Nanobody substitutions against a Rhizobium DUF6894 protein

The target is a DUF6894 domain-containing protein from an unclassified Rhizobium, possibly just one domain of it: MARYFFHIREDDQIEEDLEGIDLPNLAAVQEEALQAAREIVAELVVQGEQIGKKRFEIVDENGDIIAVYPISAVVK

The starting nanobody, numbered sequentially along the chain, is: EVQLVESGGGLVQPGGSLRLSCAASGGTGRIYSMGWFRQAPGKEREFVAAIRWSSGYTAYADSVKGRFTISADNSKNTAYLQMNSLKPEDTAVYYCAKRVILSNRDWGQGTLVTVSS

Predicted structure:
């Protein structure tokens, strides 16, 4: 188990994840990122907002970016 | 409009237990996560615990791990924080937080927890 922070970046703006999430391995990180992106896209559609260039920047407890996933990737 | 109704704070002796509740009502957005932050006098608000609503994965600050347990009742849009083995350093105002989209966080009014002998 390690804690990972799922920040959302779009251009020079960042929404910081102040909570993090404890996950057992990198496969769980990828699975959670996919699920979270689907939820975010669904909510953006309901609100009439565009997905834009939003992406997850997933950071470990040391502050290192360990993965980046475009949120739009779940549409295709 | 979103409302967060917090309850369960109070005065307790060291080693005691309290259970906080936070019920979310109103609003049309899907809950991404719910959790608690706390702020002691003269300190910055700090993360305590959170639960990812759909997956059930949790996160805890190191200072509370093993003593606090967060849980959720999704059918009631309610999160619970069970606080055991309370210490004087846990004294703070505890704020419930709800996230819908990651850029949008709603806060409760806060509930005071005092741990004093």
């Amino acid at each position: 188990m390690a804690r990972y922070f799922f920040h959302i970046r779009e251009d020079d703006q960042i929404e910081e994840d102040l909570e993090g999430i404890d996950l057992p391995n990198l496969a769980a990180v990828q699975e959670e990122a996919l699920q979270a992106a689907r939820e975010i896209v669904a909510e953006l559609v309901v609100q009439g907002e565009q997905i834009g260039k939003k992406r997850f920047e997933i950071v470990d407890e040391n502050g290192d970016i360990i993965a980046v996933y475009p949120i739009s990737a779940v549409v295709k | 409009e979103v409302q967060l109704v917090e309850s369960g704070g109070g005065l307790v002796q060291p080693g005691g237990s309290l259970r906080l509740s936070c019920a979310a009502s109103g609003g049309t957005g899907r809950i991404y996560s719910m959790g608690w932050f706390r702020q002691a006098p003269g300190k910055e608000r700090e993360f305590v615990a959170a639960i990812r609503w759909s997956s059930g994965y949790t996160a805890y600050a190191d200072s509370v791990k093993g003593r606090f347990t967060i849980s959720a009742d999704n059918s009631k849009n309610t999160a619970y924080l069970q606080m055991n083995s309370l210490k004087p350093e846990d004294t703070a105002v505890y704020y419930c937080a709800k996230r819908v989209i990651l850029s949008n966080r709603d806060w409760g009014q806060g509930t005071l927890v005092t741990v004093s002998s």

All structures and changes in binding described here are predictions, and none has been measured.

Step 1. Ala59Asp is strongly disfavored by the calculation. In the starting design, the first incumbent, this CDR2 alanine rests against target Ile21. The variant cannot be placed reliably on the target, so its contacts are unknown, but a carboxylate probably suits neither that hydrophobic neighbor nor the acids nearby.

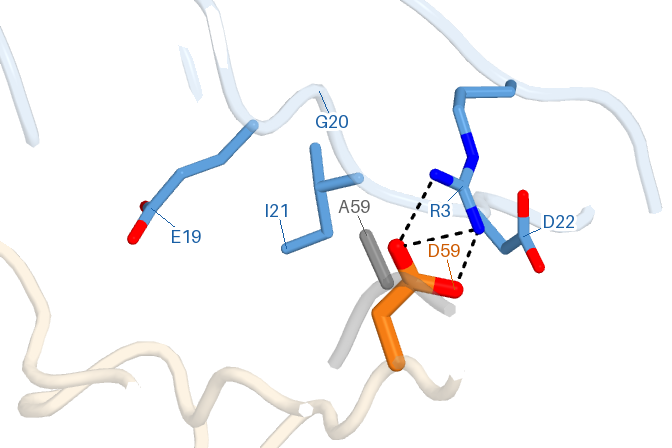
Ala59Asp near target Arg3, Glu19, Ile21 and Asp22, with the old side chain gray, the new one orange and target residues blue. These views use one predicted model apiece and draw its polar contacts as dashes; the description keeps to bonds found in a majority of the models.

Step 2. Ala59Trp comes out far behind in the prediction, also without a dependable binding mode. Tryptophan could in principle offer target Ile21 more hydrophobic surface, so the likely problem is room. Together with the aspartate, it suggests a snug site suited to a small, uncharged side chain.

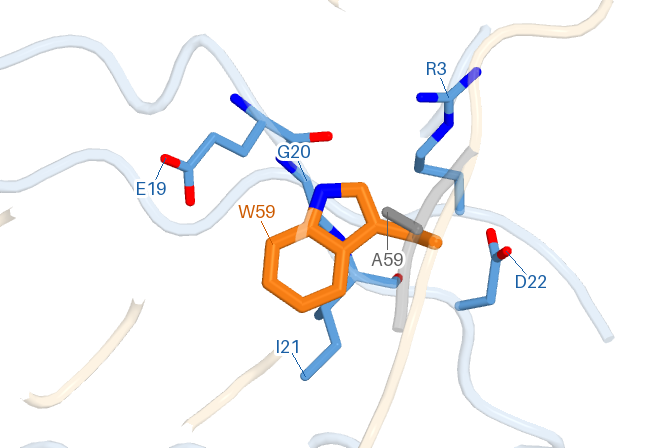
Ala59Trp, laid onto the incumbent's pose, near target Arg3, Glu19, Ile21 and Asp22.

Step 3. With Ser55Glu, predicted affinity falls sharply. This CDR2 serine hydrogen-bonds to Glu32 on the target's helix, and the variant yields no trustworthy complex. Losing the small hydroxyl probably hurts, and putting one acid beside another may add to the cost.

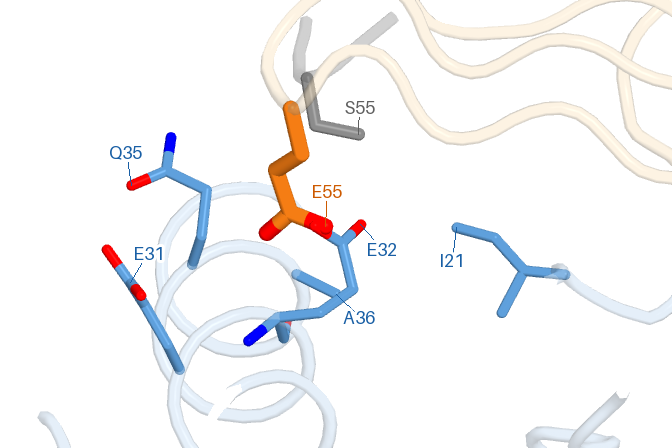
Ser55Glu, laid onto the incumbent's pose, near target Glu31, Glu32 and Gln35.

Step 4. Arg52Asp + Ser54Lys + Ser103Lys is far inferior by the score. In the incumbent's CDR2, Arg52 forms salt bridges with target Glu32 and Glu39, and Ser54 hydrogen-bonds to Glu39. Ser103 in CDR3 only grazes target Glu15. No reliable pose emerges. An aspartate between target glutamates looks unfavorable, but the substitutions cannot be judged separately.

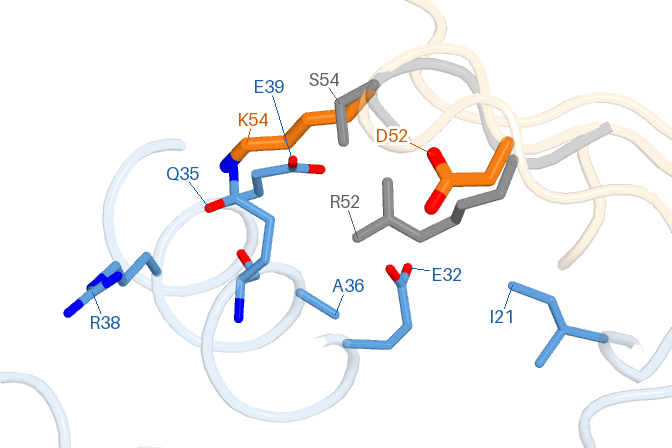
Arg52Asp and Ser54Lys, laid onto the incumbent's pose, near target Glu32, Ala36 and Glu39.

Step 5. Ser55Asp lowers predicted affinity greatly, leaving the binding mode uncertain. Aspartate is shorter than glutamate but does not rescue the position. Like glutamate, it normally cannot donate the hydrogen bond that serine offers target Glu32.

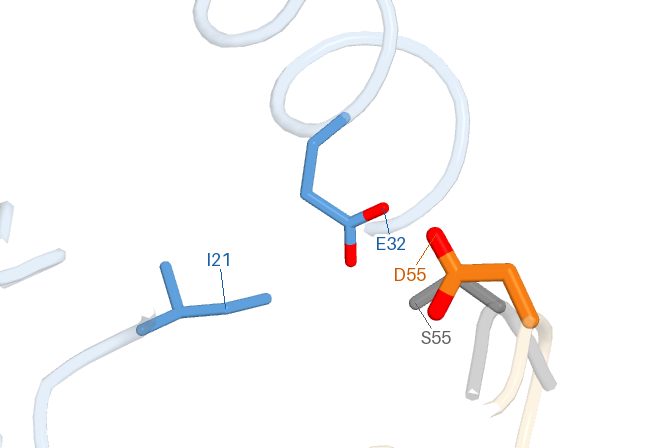
Ser55Asp, laid onto the incumbent's pose, near target Ile21 and Glu32.

Step 6. Gly29Asn + Tyr57Ile + Thr58Asp is heavily disfavored by the calculation. Gly29 in CDR1 just brushes target Glu43. In CDR2, Tyr57 covers target Ile21 and Leu23, while Thr58 pairs backbone to backbone with target Asp22. The variant has no convincing placement. Reduced hydrophobic cover or an acid near Asp22 could be responsible.

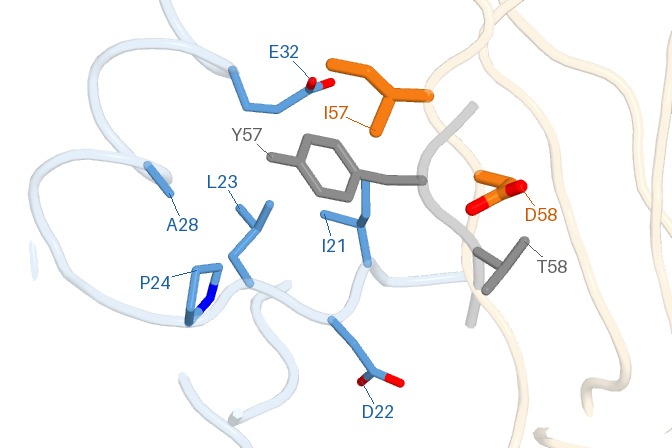
Tyr57Ile and Thr58Asp near target Ile21, Asp22 and Leu23.

Step 7. Ser54Ile comes out far ahead in the prediction and becomes the incumbent. The serine's hydrogen bond to target Glu39 gives way to isoleucine lying against the same residue, while binder Arg52 loses some close contact with target Glu32. Glutamate has a nonpolar stem, and covering it may be worth more than an exposed hydrogen bond that water can replace.

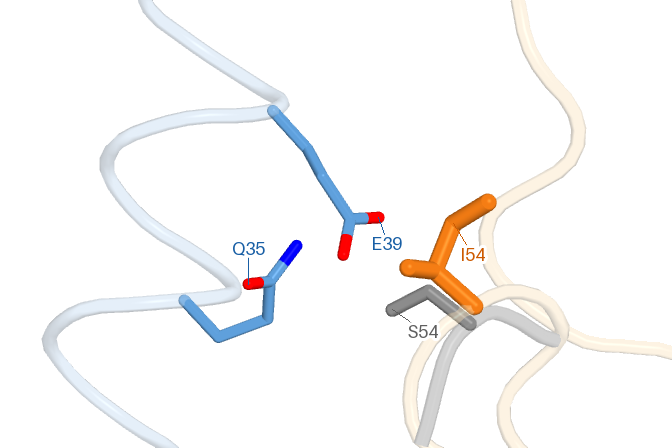
Ser54Ile beside target Gln35 and Glu39.

Step 8. Val100Ser + Asn104Asp + Arg105Tyr is superior by the score, and all three CDR3 substitutions are kept. Positions 100 and 104 make no lasting target contact before or after. Arg105 has a salt bridge to target Glu19, whereas Tyr105 lies across Leu18 and Glu19 and hydrogen-bonds to the Leu18 backbone. Elsewhere, binder Arg30 gains a salt bridge to target Glu43, and binder Arg99 loses its bridge to target Asp17. The tyrosine is a plausible source of the gain, though it is not tested alone.

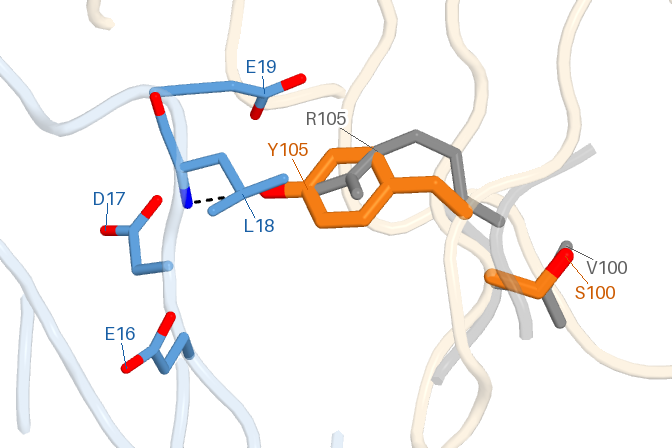
Arg105Tyr and Val100Ser, with target Glu16, Asp17, Leu18 and Glu19.

Step 9. Under Ser55Leu + Tyr57Arg + Ser103Ala, predicted affinity falls steeply. Leu55 touches target Gln35 instead of hydrogen-bonding to Glu32. Arg57 keeps the contacts with target Ile21 and Leu23 and forms a salt bridge to Glu32, and Ala103 loses the faint touch on target Glu15. Earlier results make position 55 a suspect, without settling the matter.

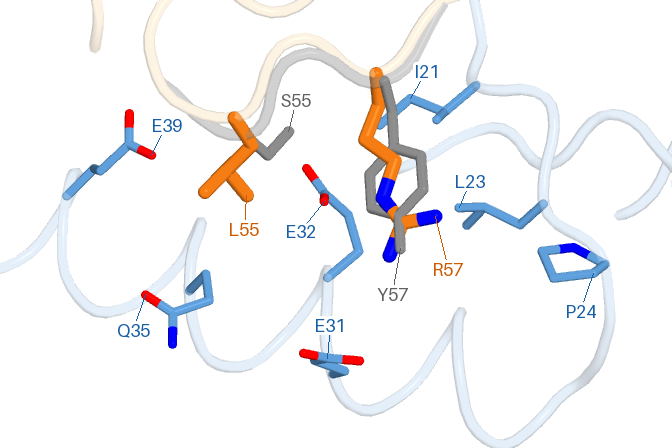
Tyr57Arg and Ser55Leu near target Ile21, Leu23, Glu32 and Gln35.

Step 10. Arg52Ser is about level with the incumbent by the score and is not adopted. The arginine's salt bridges to target Glu32 and Glu39 and its contact with Ile21 are replaced by a hydrogen bond to Glu32. Binder Arg30 now pairs with target Glu39 and binder Tyr32 meets target Phe56, although some contacts elsewhere lapse. This rearrangement may explain why such prominent salt bridges prove dispensable.

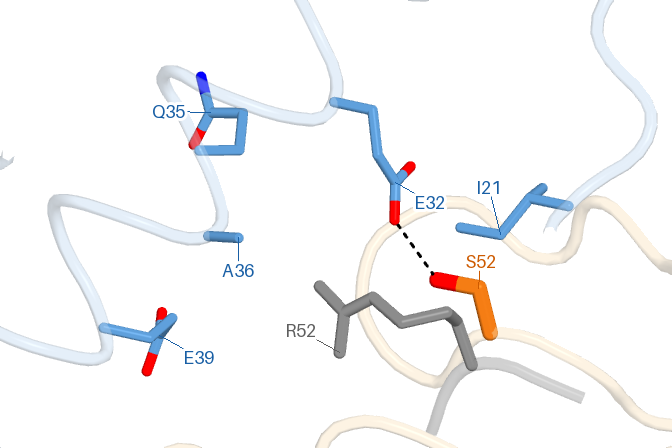
Arg52Ser near target Ile21, Glu32 and Glu39.

Step 11. Leu102Asp is disfavored by the calculation. This CDR3 leucine nestles among target Ile40, Glu43, Leu44 and Lys54. Aspartate gains a hydrogen bond to target Gln47, but gives up that packing and sits near the like charge of Glu43. The patch appears to want a hydrophobic partner.

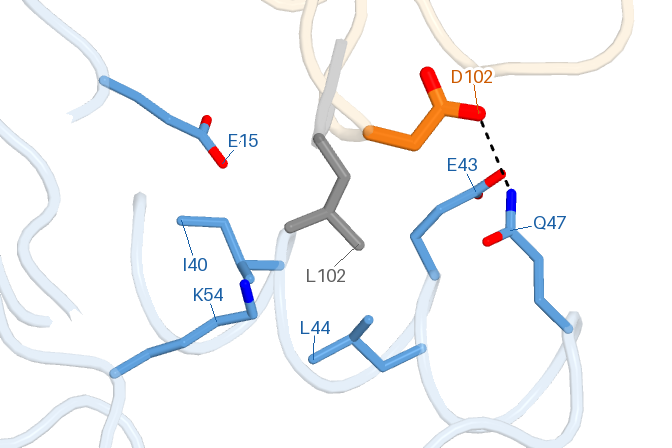
Leu102Asp among target Ile40, Glu43, Leu44, Gln47 and Lys54.

Step 12. Arg30Val + Ala50Arg + Thr58Ile comes out far behind in the prediction. Val30 loses the salt bridge to target Glu43, while Ile58 keeps the backbone pairing with target Asp22. Where Ala50 simply touches target Glu19, Arg50 bridges to Asp17 and Glu19 and hydrogen-bonds to the Gly20 backbone. However, binder Ser33, Phe37 and Phe47 lose contacts with target Glu19, Leu18 and Arg3, respectively. The bulky arginine may disturb a close fit, though its effect is not isolated.

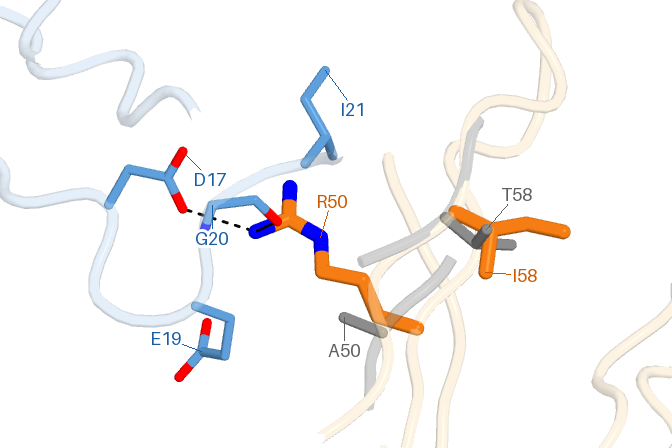
Ala50Arg and Thr58Ile, with target Asp17, Glu19, Gly20 and Ile21.

Step 13. Tyr57Arg leaves predicted affinity essentially unchanged, and the tyrosine stays. Arginine preserves the contacts with target Ile21, Leu23 and Glu32, probably through its long stem, and adds salt bridges to Glu31 and Glu32 for no clear benefit. This points to the other substitutions as the trouble in step 9.

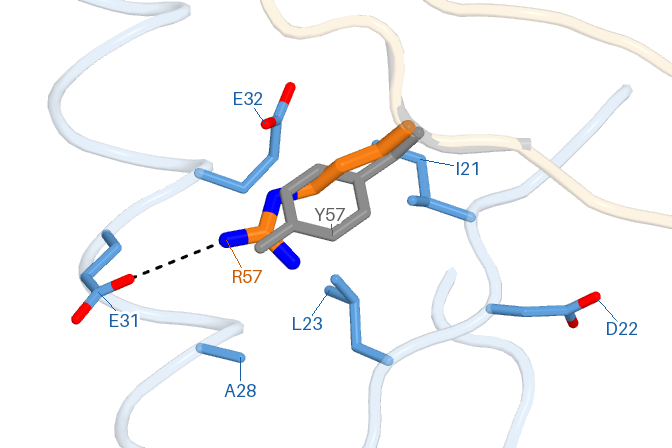
Tyr57Arg near target Ile21, Leu23, Glu31 and Glu32.

Step 14. Gly29Arg + Arg30His + Tyr105Ser is markedly inferior by the score. Arg29 takes over the salt bridge to target Glu43, and His30 leans on and hydrogen-bonds to target Glu39. Ser105 keeps none of the tyrosine's contacts with target Leu18 and Glu19, and binder Phe37 also loses Leu18. Since the CDR1 salt bridge is replaced, uncovering Leu18 seems the likelier cost.

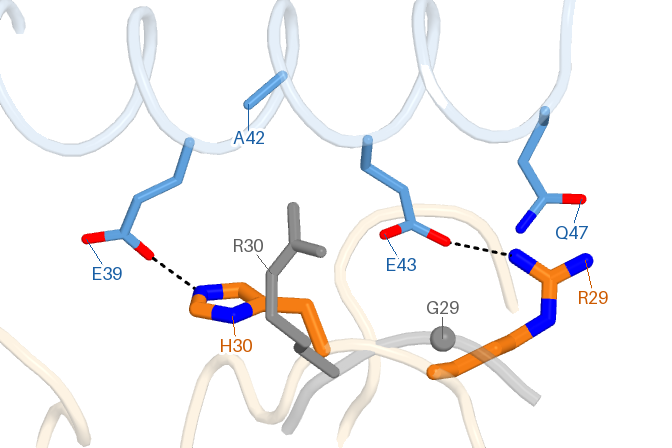
Arg30His and Gly29Arg near target Glu39, Ala42 and Glu43.

Step 15. Predicted affinity falls with Ile54Arg + Tyr57Arg + Ser100Ala. Arg54 still lies against target Glu39 but forms no salt bridge, Arg57 pairs with target Glu32, and position 100 remains out of contact. Binder Arg30 and Ser55 lose their bonds to target Glu43 and Glu32. As Tyr57Arg alone is neutral, suspicion falls mainly on replacing the isoleucine.

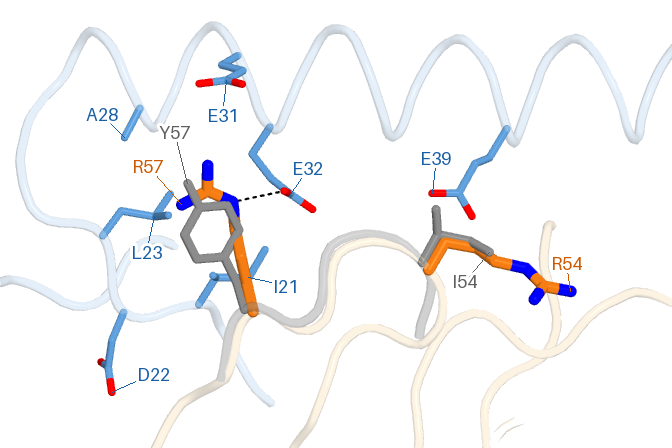
Tyr57Arg and Ile54Arg near target Ile21, Leu23, Glu32 and Glu39.

Step 16. Thr58Trp + Ile101Leu + Tyr105Lys is strongly disfavored by the calculation. Trp58 retains the backbone pairing with target Asp22. In CDR3, Ile101 spans target Glu39, Ile40 and Glu43, whereas Leu101 touches Ile8 and Ile40. Lys105 exchanges the tyrosine's packing and backbone hydrogen bond for a salt bridge to target Glu19. That roughly reverses the exchange in step 8, but any of these substitutions could contribute.

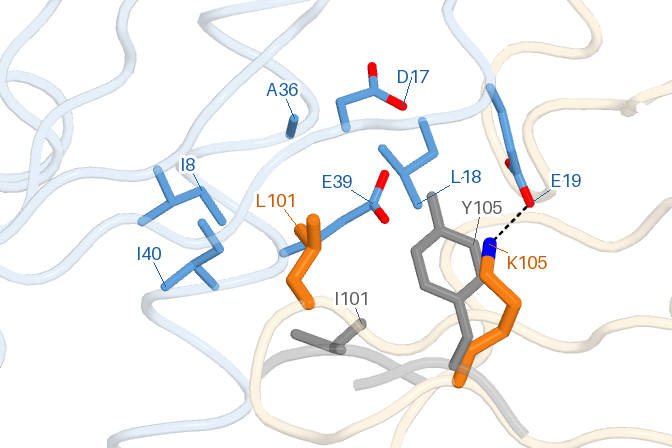
Ile101Leu and Tyr105Lys, with target Ile8, Leu18, Glu19 and Ile40.

Step 17. Tyr32Gly + Thr58Tyr + Ile101Thr trails far behind in the prediction, with no credible complex to inspect. In the incumbent, Tyr32 of CDR1 touches target Ala36, Thr58 pairs with target Asp22, and Ile101 rests on the helix around target Ile40. Shrinking residues 32 and 101 plausibly removes support for that helix, though the blame cannot be divided.

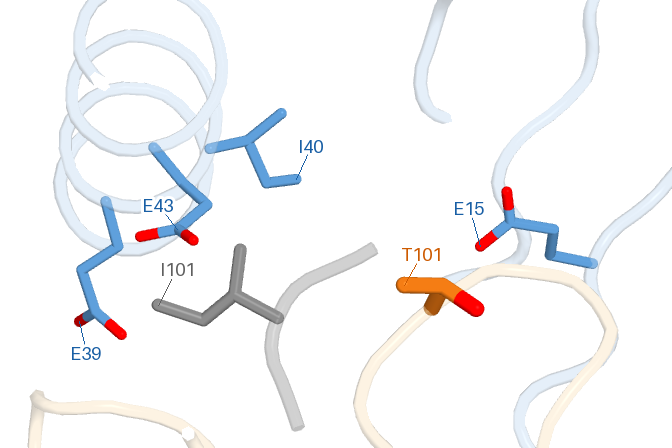
Ile101Thr, laid onto the incumbent's pose, near target Glu39, Ile40 and Glu43.

Step 18. Ser55Arg brings a large fall in predicted affinity. The hydrogen bond to target Glu32 becomes a salt bridge and the arginine also touches Gln35, but neighboring binder Ile54 loses its contact with target Glu39. Complementary charge is apparently not enough. Every replacement tried here is larger than serine, suggesting that size matters along with the hydroxyl.

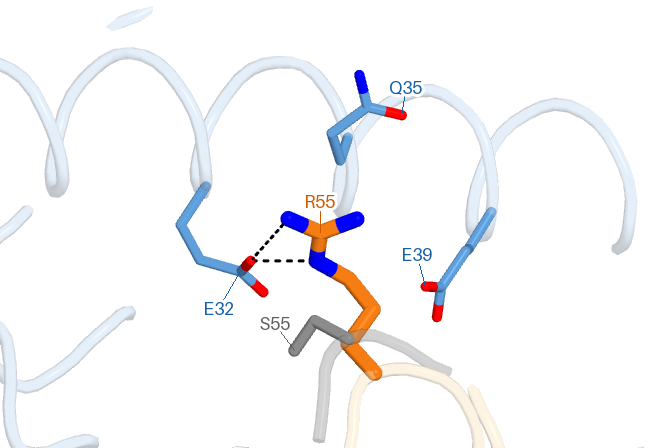
Ser55Arg near target Glu32, Gln35 and Glu39.

Step 19. Ser103Gly is favored by the calculation and is kept. Serine grazes target Glu15, and glycine only skims Ile8, Glu15 and Glu16, so local contacts explain little. Elsewhere, binder Arg30 settles against target Glu43, with a hydrogen bond involving backbone, and binder Arg52 regains close contact with target Glu32. Binder Tyr32, Arg52 and Tyr60 lose contacts with target Ala36, Ile21 and Asp22, respectively. Glycine may let CDR3 seat more comfortably.

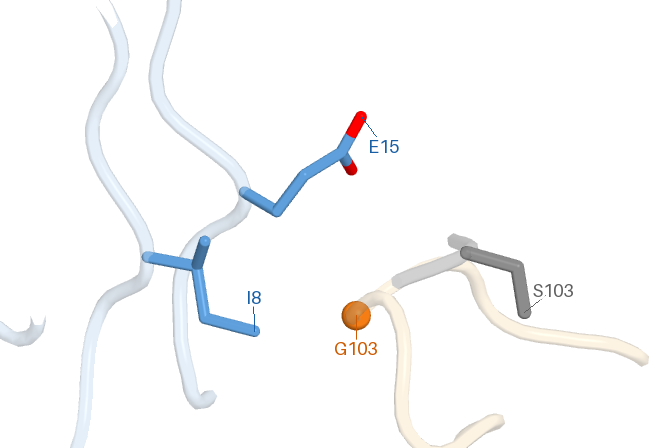
Ser103Gly near target Ile8 and Glu15, with the previous binder laid onto the new pose.

The best design overall carries Ser54Ile + Val100Ser + Ser103Gly + Asn104Asp + Arg105Tyr. It comes out far ahead of the start in the prediction, with a confidently modelled interface.

Its sequence is: EVQLVESGGGLVQPGGSLRLSCAASGGTGRIYSMGWFRQAPGKEREFVAAIRWISGYTAYADSVKGRFTISADNSKNTAYLQMNSLKPEDTAVYYCAKRSILGDYDWGQGTLVTVSS

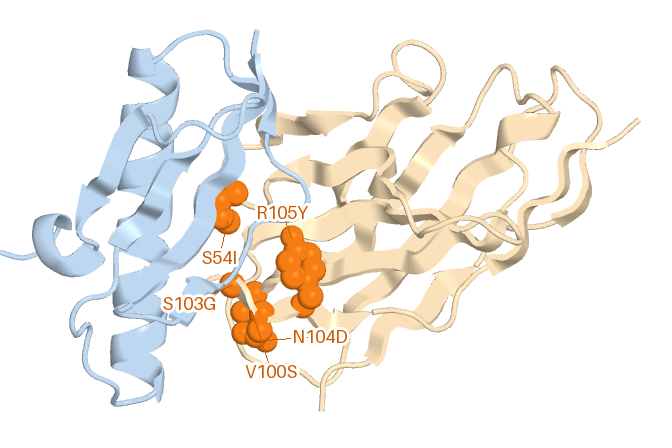
The whole final complex, with the target pale blue, the binder pale orange and side chains that differ from the start as orange spheres.

Although this target surface is acidic, the predictions favor close packing and well-placed hydrogen bonds over added positive charge. Along the target's helix, they favor a hydrophobic isoleucine at binder position 54 against Glu39, and a small hydroxyl at 55 for Glu32. Binder Ile101 and Leu102 cover the stretch from target Glu39 to Leu44, with Arg30 beside Glu43. Position 52 accepts arginine or serine, each bonding to target Glu32.

Around target Leu18 and Glu19, the favored designs have tyrosine at 105, supported by framework Phe37, Phe47 and Trp107, with Ser33 and Ala50 meeting Glu19. Binder Arg99 engages target Asp17, and glycine is preferred at 103. Along target Ile21 to Leu23, the predictions favor a small residue at 59, a long or aromatic one at 57, and the backbone pairing of Thr58 with Asp22.

The calculations argue against acids at binder positions 55, 59 and 102, and against bulk at 55 and 59. Less directly, they also discourage trading the packing of Ile54 or Tyr105 for a positive charge.